# Mutating a minibinder against 8-oxo-dGTP diphosphatase

A phenylalanine stands out on this face of 8-oxo-dGTP diphosphatase, sharing a strand surface with a tyrosine and a leucine and bordered by more polar loops. Our binder is a helical protein of 67 residues. Every structure and outcome here is computed, and none has been checked by experiment.

Target sequence: MKTVRVVAAVIKSTNENKEPIIFATQRGYGDFKGGWEFPGGKIEEGETPEQALKREIMEELDTEISVGELIDTIEYDYPQFHLSMDCFWCEIVSGNLVLKEHEAARWLTKKQLNDVKWLPADVTLIEKIGKEIPGKQVKRKK

Starting binder: GERRVRALKREYGLPHLDLQFVVDFYEVFGEMMARAFLRIARETGASVRDELEDVAIEVFDAAFYGR

In silico complex, binder last:
């Protein structure tokens, strides 16, 4: 079974209420129209994962990112091929996340992660991200 | 479903293409990507599993990350 290698950017920020938020995009074409994912793409020959991710995000969103820590490498078996997806925490260096091809985009808090319908390969990643993003918490120190 | 895939295979002139492969692709990725799969399989003459996997990856890459 052949493997396709891809990268995905989990771009993080904070909202006005100081809550952690992540950037997700909605597909605007095909049978997955309306499905949600993280932006990214295929690693090309001669590229490191970081190089591929910076290229893809610039192409898709006109945005320069810094590539942080690897969150996970998602291994997913489609019946036709194997997907290997390196997922990185990212932050915006410059640019405004201009949508060139996506139908929509949304910043999501931890509570909102399940408000959208994720593509199959992203479901496992969402579960891990949900555990790592702090929620808005009631103080319990006393 | 299988019935729809049989109709699509006939529409694209590929009645002998591996039915289960196309059914699995259709069920995972939907009709628009299955149509792209069949179009490219026809254009390239792909027939054996290895070739069909290459077509599937090409359709996946184009649909998820390309234009």
């Amino acid at each position: 079974m052949k493997t396709v290698r891809v990268v995905a950017a989990v771009i993080k920020s904070t909202n006005e209420n100081k809550e952690p938020i992540i950037f997700a995009t909605q597909r605007g074409y095909g049978d997955f129209k309306g499905g949600w994912e993280f932006p990214g793409g295929k690693i090309e020959e001669g590229e490191t994962p970081e190089q591929a991710l910076k290229r893809e995000i610039m192409e898709e969103l006109d945005t320069e990112i810094s590539v942080g820590e690897l969150i996970d490498t998602i291994e997913y078996d489609y019946p036709q091929f194997h997907l290997s997806m390196d997922c990185f925490w990212c932050e915006i260096v410059s640019g405004n996340l201009v949508l060139k091809e996506h139908e929509a985009a949304r910043w999501l808090t931890k509570k909102q992660l399940n408000d959208v319908k994720w593509l199959p390969a992203d479901v496992t990643l969402i579960e891990k991200i949900g555990k790592e993003i702090p929620g808005k918490q009631v103080k319990r120190k006393k | 479903g299988e019935r729809r895939v049989r109709a699509l295979k006939r529409e694209y002139g590929l009645p002998h293409l591996d039915l289960q492969f196309v059914v699995d692709f259709y069920e995972v990725f939907g009709e628009m990507m299955a149509r792209a799969f069949l179009r490219i399989a026809r254009e390239t003459g792909a027939s054996v599993r290895d070739e069909l996997e290459d077509v599937a990856i090409e359709v996946f890459d184009a649909a998820f990350y390309g234009r």

The binder's second helix lies along target residues Tyr78 to Phe81, and its third meets the loop from Tyr29 to Phe32. Its fourth runs from target Lys2, past Val4 and Phe81, to Arg27 and Gly40. Each mutant is built on, and compared with, the best binder so far, which we call the working design.

## E31Y and F60V

The binder carrying E31Y and F60V is predicted to fall far short of the starting design. Binder Glu31 had a backbone hydrogen bond to target Asp31, and binder Phe60 lay against target Val4, Tyr78, Phe81 and Leu83. The mutant has no reliable pose. Valine probably underfills that hydrophobic patch, though either mutation could be responsible.

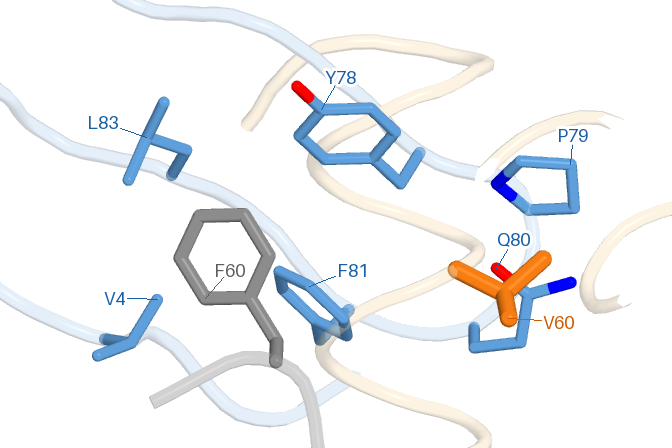
F60V laid onto the earlier pose near target Val4, Tyr78, Phe81 and Leu83, with the old side chain gray, the new one orange and target residues blue. Here and below, any dashes link polar atoms that lie close in one sampled model; the text goes by what most predictions agree on, which may be fewer bonds.

## F29M

With F29M, predicted binding is severely impaired. Binder Phe29 sat among the target's Phe32, Tyr78 and Phe81, and with methionine the binder cannot be placed with confidence. A flexible chain, however hydrophobic, seems a poor substitute for a flat ring among these aromatics.

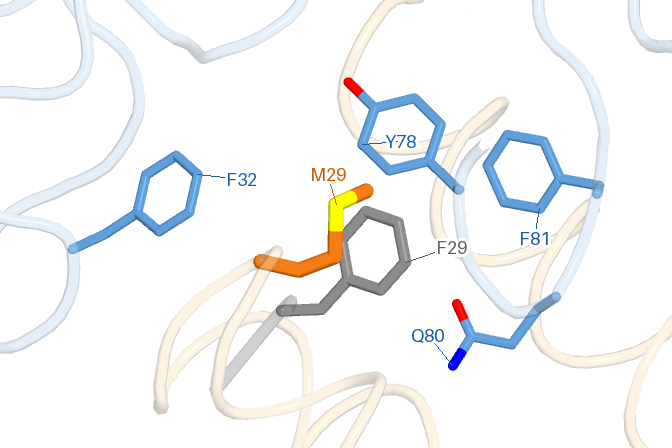
F29M beside target Phe32, Tyr78 and Phe81.

## A56V

The model suggests that A56V leaves affinity much lower. Binder Ala56 rested on target Gln80 and Phe81, and no convincing complex emerges with valine. Its branched side chain may be too bulky where the helix approaches so closely.

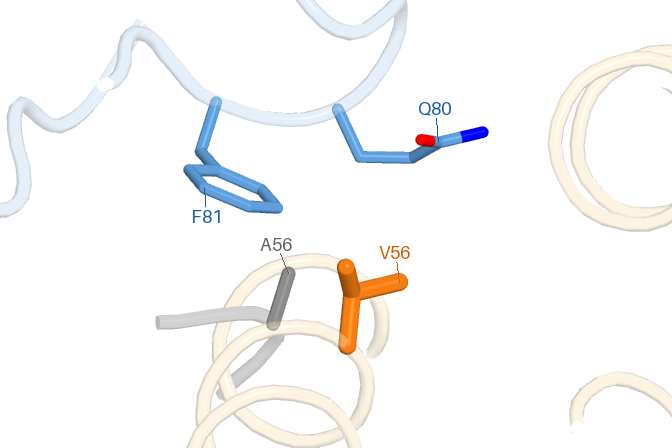
A56V beside target Gln80 and Phe81.

## A36D

The predicted effect of A36D is stronger binding. Binder Ala36 had no consistent contact, whereas aspartate touches and hydrogen-bonds to target Tyr29, which binder Met33 now reaches too. These gains apparently outweigh the lost backbone bonds from binder Met32 and Met33 to target Asp31. A36D enters the working design.

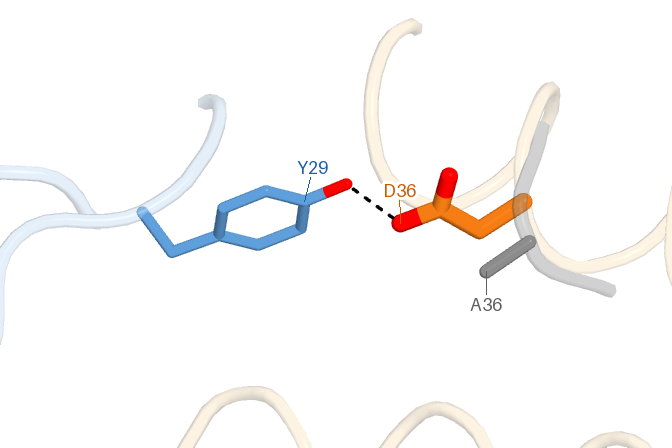
A36D beside target Tyr29.

## M32F and E53D

For M32F with E53D, the prediction is worse binding. Binder Phe32 keeps methionine's contact with target Gly30 and trades Tyr29 for Asp31. Binder Glu53 had lain against target Lys2 and hydrogen-bonded to its backbone, while the shorter aspartate only grazes target Gln80. Lost reach is a plausible cause, but the pair is not separated.

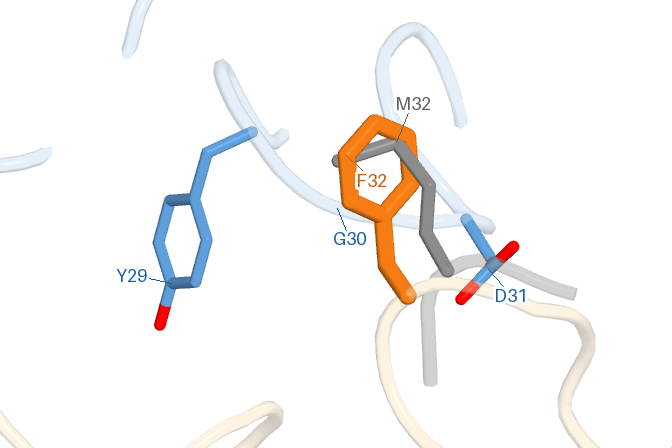
M32F beside target Tyr29, Gly30 and Asp31.

## F29Y, M33H and Y65F

Carrying F29Y, M33H and Y65F, the binder is expected to do far worse than the working design, and its pose is unresolved. Previously, binder Phe29 occupied the aromatic cluster, Met33 touched target Tyr29 and Phe32, and binder Tyr65 covered target Val6, Gly40 and Gly41. Two hydrophobic side chains become more polar and a third loses its hydroxyl, so blame is hard to assign.

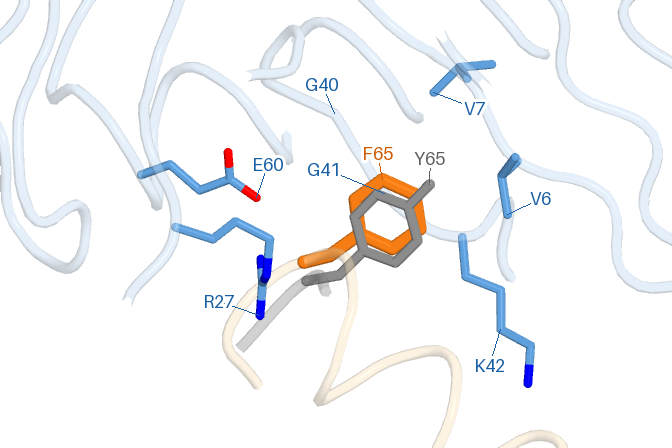
Y65F near target Val6, Arg27, Gly40 and Gly41.

## E31D, R49M and A63Y

E31D, R49M and A63Y together bring a large predicted impairment. Binder Tyr63 reaches target Tyr29 and Phe32, where alanine made little contact. However, binder positions 31 and 49 lose their hydrogen bonds to target Asp31 and the Pro79 backbone, and binder Phe29 leaves target Phe81. The new ring may disturb more packing than it adds.

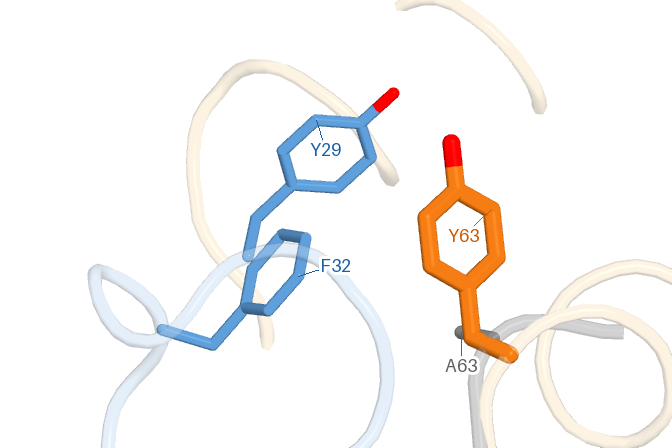
A63Y beside target Tyr29 and Phe32.

## D24S, V28T and M32R

Modelled affinity rises with D24S, V28T and M32R. Binder Ser24 gives up aspartate's contact with target Pro79, but keeps the backbone bond to Gln80 and adds a side-chain bond to it. Binder Thr28 preserves valine's packing on target Tyr78 and Pro79 while also bonding to Gln80. Binder Arg32 lies on target Tyr29 and Gly30, as methionine did.

Small hydroxyl side chains suit a glutamine's amide, which may explain the gain, though no mutation is tested alone. All three are carried forward.

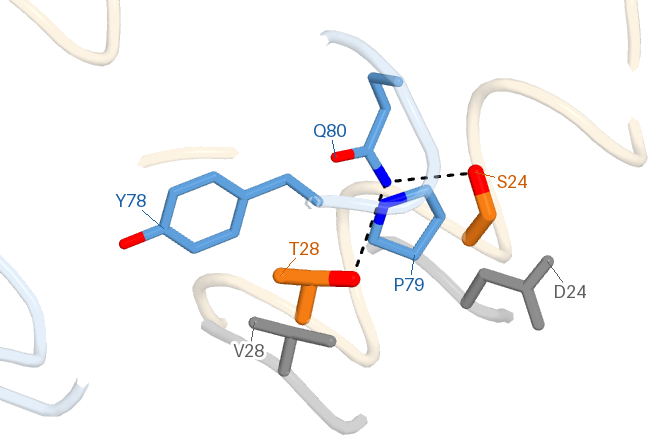
V28T and D24S beside target Tyr78, Pro79 and Gln80.

## D36E, I57M and F64D

D36E, I57M and F64D are predicted to make binding much weaker. Binder Glu36 touches target Tyr29, which Asp36 by now only brushes, and binder Met57 adds target Lys2 to isoleucine's Val4 and Phe81. Binder Asp64 forms a salt bridge with target Arg27, but abandons the ring's contacts with Phe32 and Leu119 and sits near the like-charged Glu37. That looks a poor exchange.

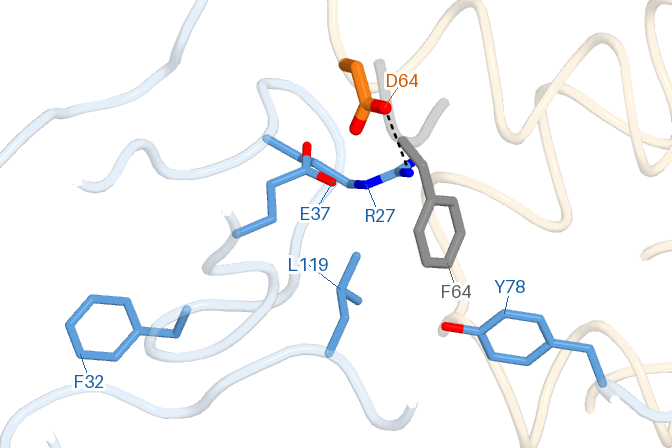
F64D among target Arg27, Phe32, Glu37 and Leu119.

## R32E

For R32E, the computed verdict is no real difference. Binder Glu32 keeps arginine's contact with target Tyr29 and drops Gly30. Tolerance of a charge reversal suggests that charge matters little here. The working design retains arginine.

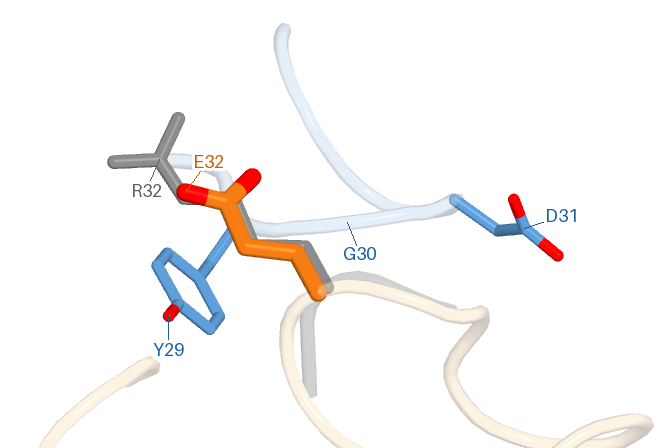
R32E beside target Tyr29, Gly30 and Asp31.

## D36G and I57H

The mutant with D36G and I57H trails the working design badly in predicted binding and has no dependable pose. Binder Asp36 was only skimming target Tyr29, whereas binder Ile57 sat against target Val4 and Phe81. Histidine may be too polar for that surface, and glycine could also loosen the third helix.

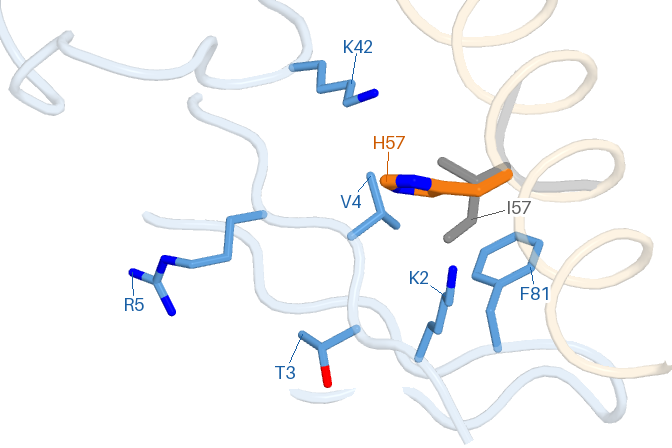
I57H laid onto the earlier pose near target Lys2, Val4 and Phe81.

## A56S

The change A56S impairs predicted binding. Binder Ser56 retains alanine's contact with target Phe81 and also touches Gln80, while binder Arg32 and Phe60 lose target Tyr29 and Val4, respectively. Taken with the valine mutant, this suggests that position 56 should be both small and nonpolar.

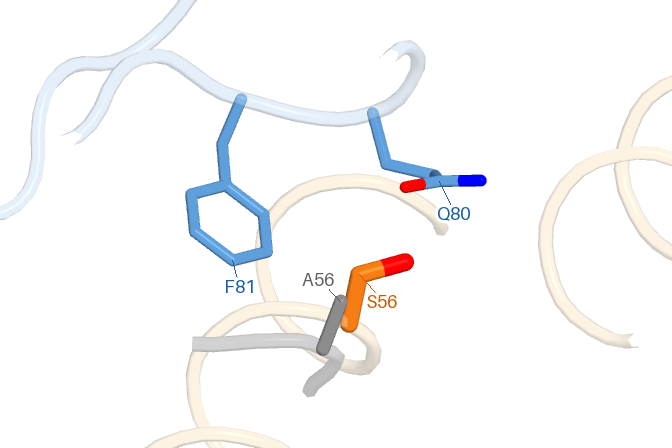
A56S beside target Gln80 and Phe81.

## S24T, D50F and R67K

In the model, S24T, D50F and R67K leave affinity far lower. Binder Thr24 touches target Pro79 but loses serine's side-chain bond to Gln80. Binder Phe50 leans on target Lys2 without aspartate's salt bridge, and binder Lys67 loses arginine's marginal contact with target Glu101. The missing polar bonds are the likeliest cost.

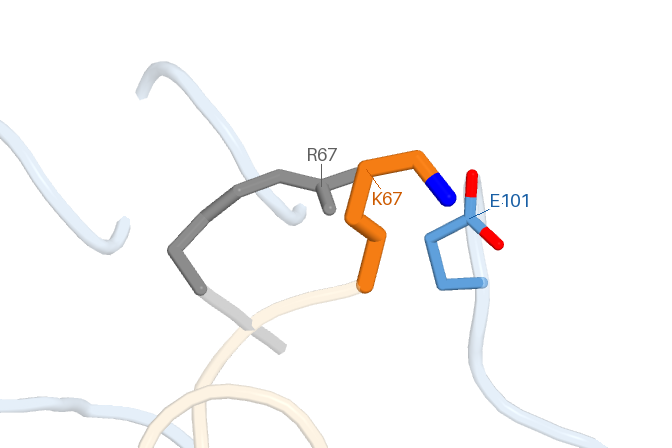
R67K near target Glu101, with the old binder laid onto the new pose.

## I57L, D61Y and F64M

The expected effect of I57L, D61Y and F64M is much weaker binding. Binder Leu57 adds target Lys2 to its contacts, and binder Tyr61 adds target Val4 to aspartate's Lys42. Binder Met64 keeps target Phe32 but exchanges Leu119 for Arg27, while binder Phe29 loses target Phe32. Poorer aromatic packing may outweigh the additions.

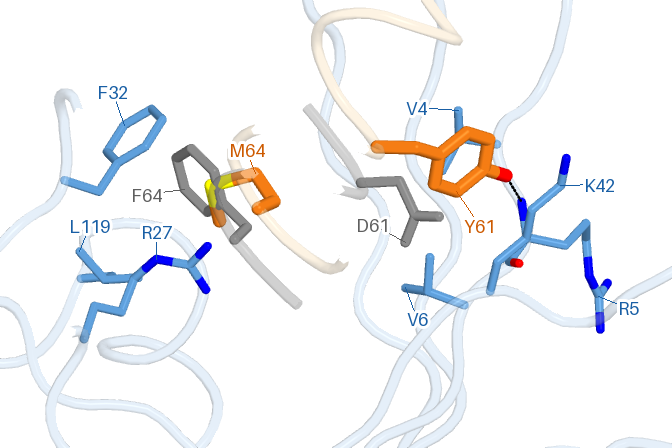
F64M and D61Y near target Val4, Arg27, Phe32, Lys42 and Leu119.

## F21H and F64L

For F21H with F64L, the prediction is far worse binding. Binder His21 loses phenylalanine's contact with target Gln80, and binder Leu64 touches target Arg27 and Glu37 instead of Phe32 and Leu119. The pose shifts, and binder Tyr65 leaves target Val6. Phe64 appears to be an anchor, although none of its replacements is tested alone.

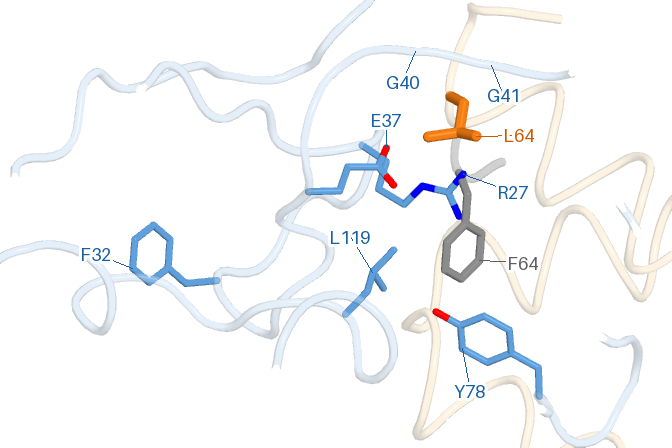
F64L among target Arg27, Phe32, Glu37 and Leu119.

## G66E

Carrying G66E, the binder is predicted to underperform the working design. Binder Gly66, in the terminal loop, only skimmed target Arg27 and Glu101, while the new glutamate lies close to target Glu44. Repulsion is a reasonable explanation, perhaps compounded by the loss of glycine's backbone freedom.

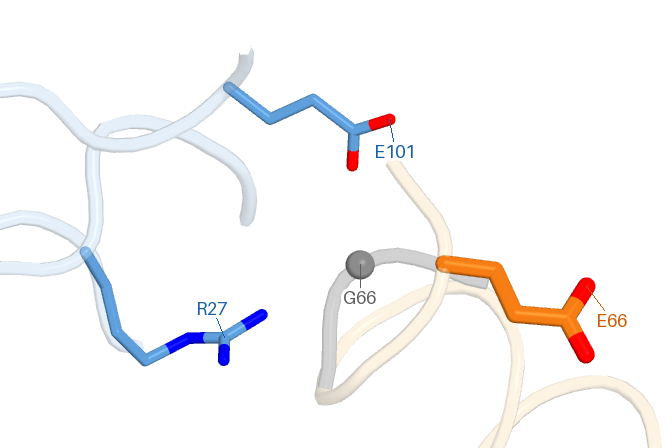
G66E near target Arg27 and Glu101.

## M33E and D61L

M33E with D61L enhances predicted binding. Binder Leu61 keeps aspartate's contact with target Lys42 and adds Val4, extending the hydrophobic face of the fourth helix. Binder Glu33 gives up methionine's contact with target Phe32 and hardly reaches Gly30 and Asp31. Leucine is the more obvious source of the gain, but that is an inference. Both mutations join the working design.

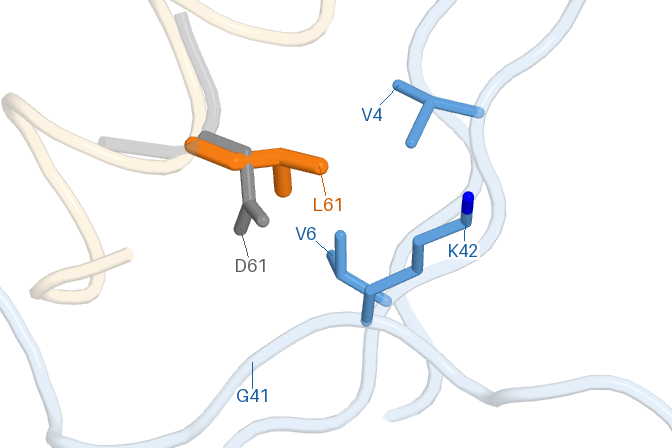
D61L near target Val4, Val6, Gly41 and Lys42.

## F21Y, D54I and Y65W

The model puts affinity much lower with F21Y, D54I and Y65W, and finds no trustworthy pose. Binder Phe21 had rested on target Gln80, binder Asp54 had a salt bridge to target Lys2, and binder Tyr65 lay over target Val6, Gly40 and Gly41. Isoleucine cannot keep that bridge, and tryptophan may be too large against the glycine backbone.

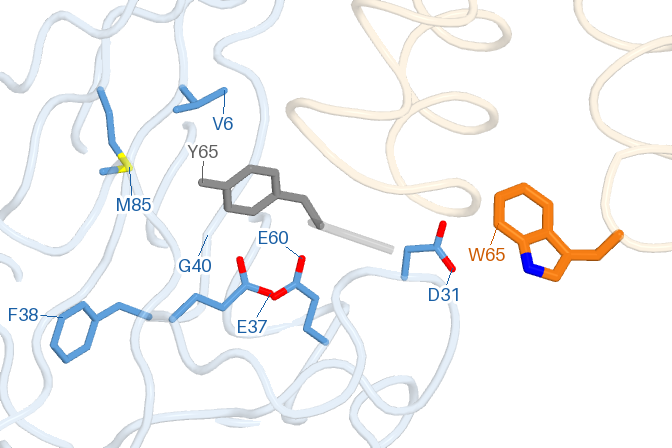
Y65W laid onto the earlier pose near target Val6, Glu37, Phe38 and Gly40.

## E33R and F60M

E33R with F60M is expected to weaken binding greatly. Binder Arg33 turns glutamate's glancing contact with target Asp31 into a salt bridge. Binder Met60 keeps target Phe81 and gains Val4, but loses Tyr78 and Leu83, while binder Phe29 and Phe64 lose target Phe32 and Leu119, respectively. The bridge apparently cannot repay the loosened hydrophobic core.

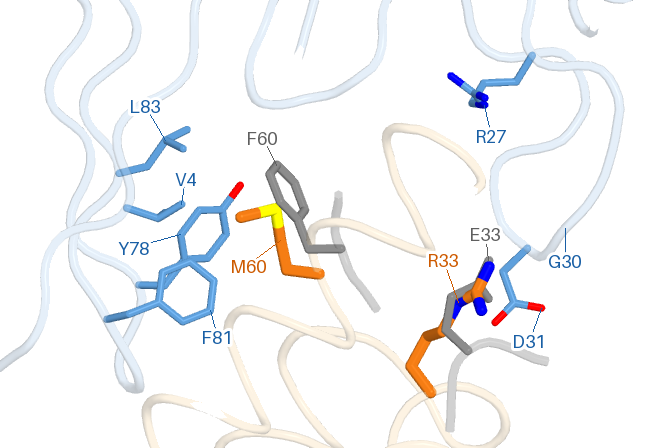
F60M and E33R near target Val4, Asp31, Tyr78, Phe81 and Leu83.

## What this target wants from a binder

The best design overall carries D24S, V28T, M32R, M33E, A36D and D61L. It has a confidently modelled interface and is predicted to bind far better than the start.

Final binder: GERRVRALKREYGLPHLDLQFVVSFYETFGEREARDFLRIARETGASVRDELEDVAIEVFLAAFYGR

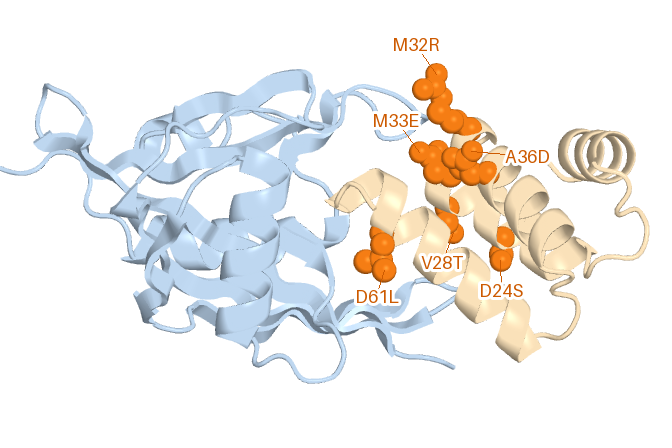
The final complex, with the target pale blue, the binder pale orange and side chains that differ from the start as orange spheres.

The predictions favor an aromatic core: binder Phe29 against target Phe32, Tyr78 and Phe81; binder Phe60 against target Tyr78, Phe81 and Leu83; and binder Phe64 against target Phe32 and Leu119. Alongside it, they favor a small, nonpolar Ala56 next to target Phe81, hydrophobic Ile57 and Leu61 over target Val4, and Tyr65 across target Val6, Gly40 and Gly41. Of these binder positions, only 29 and 56 are tested individually.

At the rim, the modelled preference is for small hydroxyl side chains at binder positions 24 and 28, bonding to target Gln80, and acids at 50, 53 and 54 around target Lys2. Aspartate at binder position 36 helps near target Tyr29, although its hydrogen bond does not persist, and position 32 accepts either charge.

The predictions argue against replacing the core rings, adding bulk or polarity at binder position 56, and placing an acid at 66. They also discourage gaining a salt bridge at the expense of hydrophobic packing.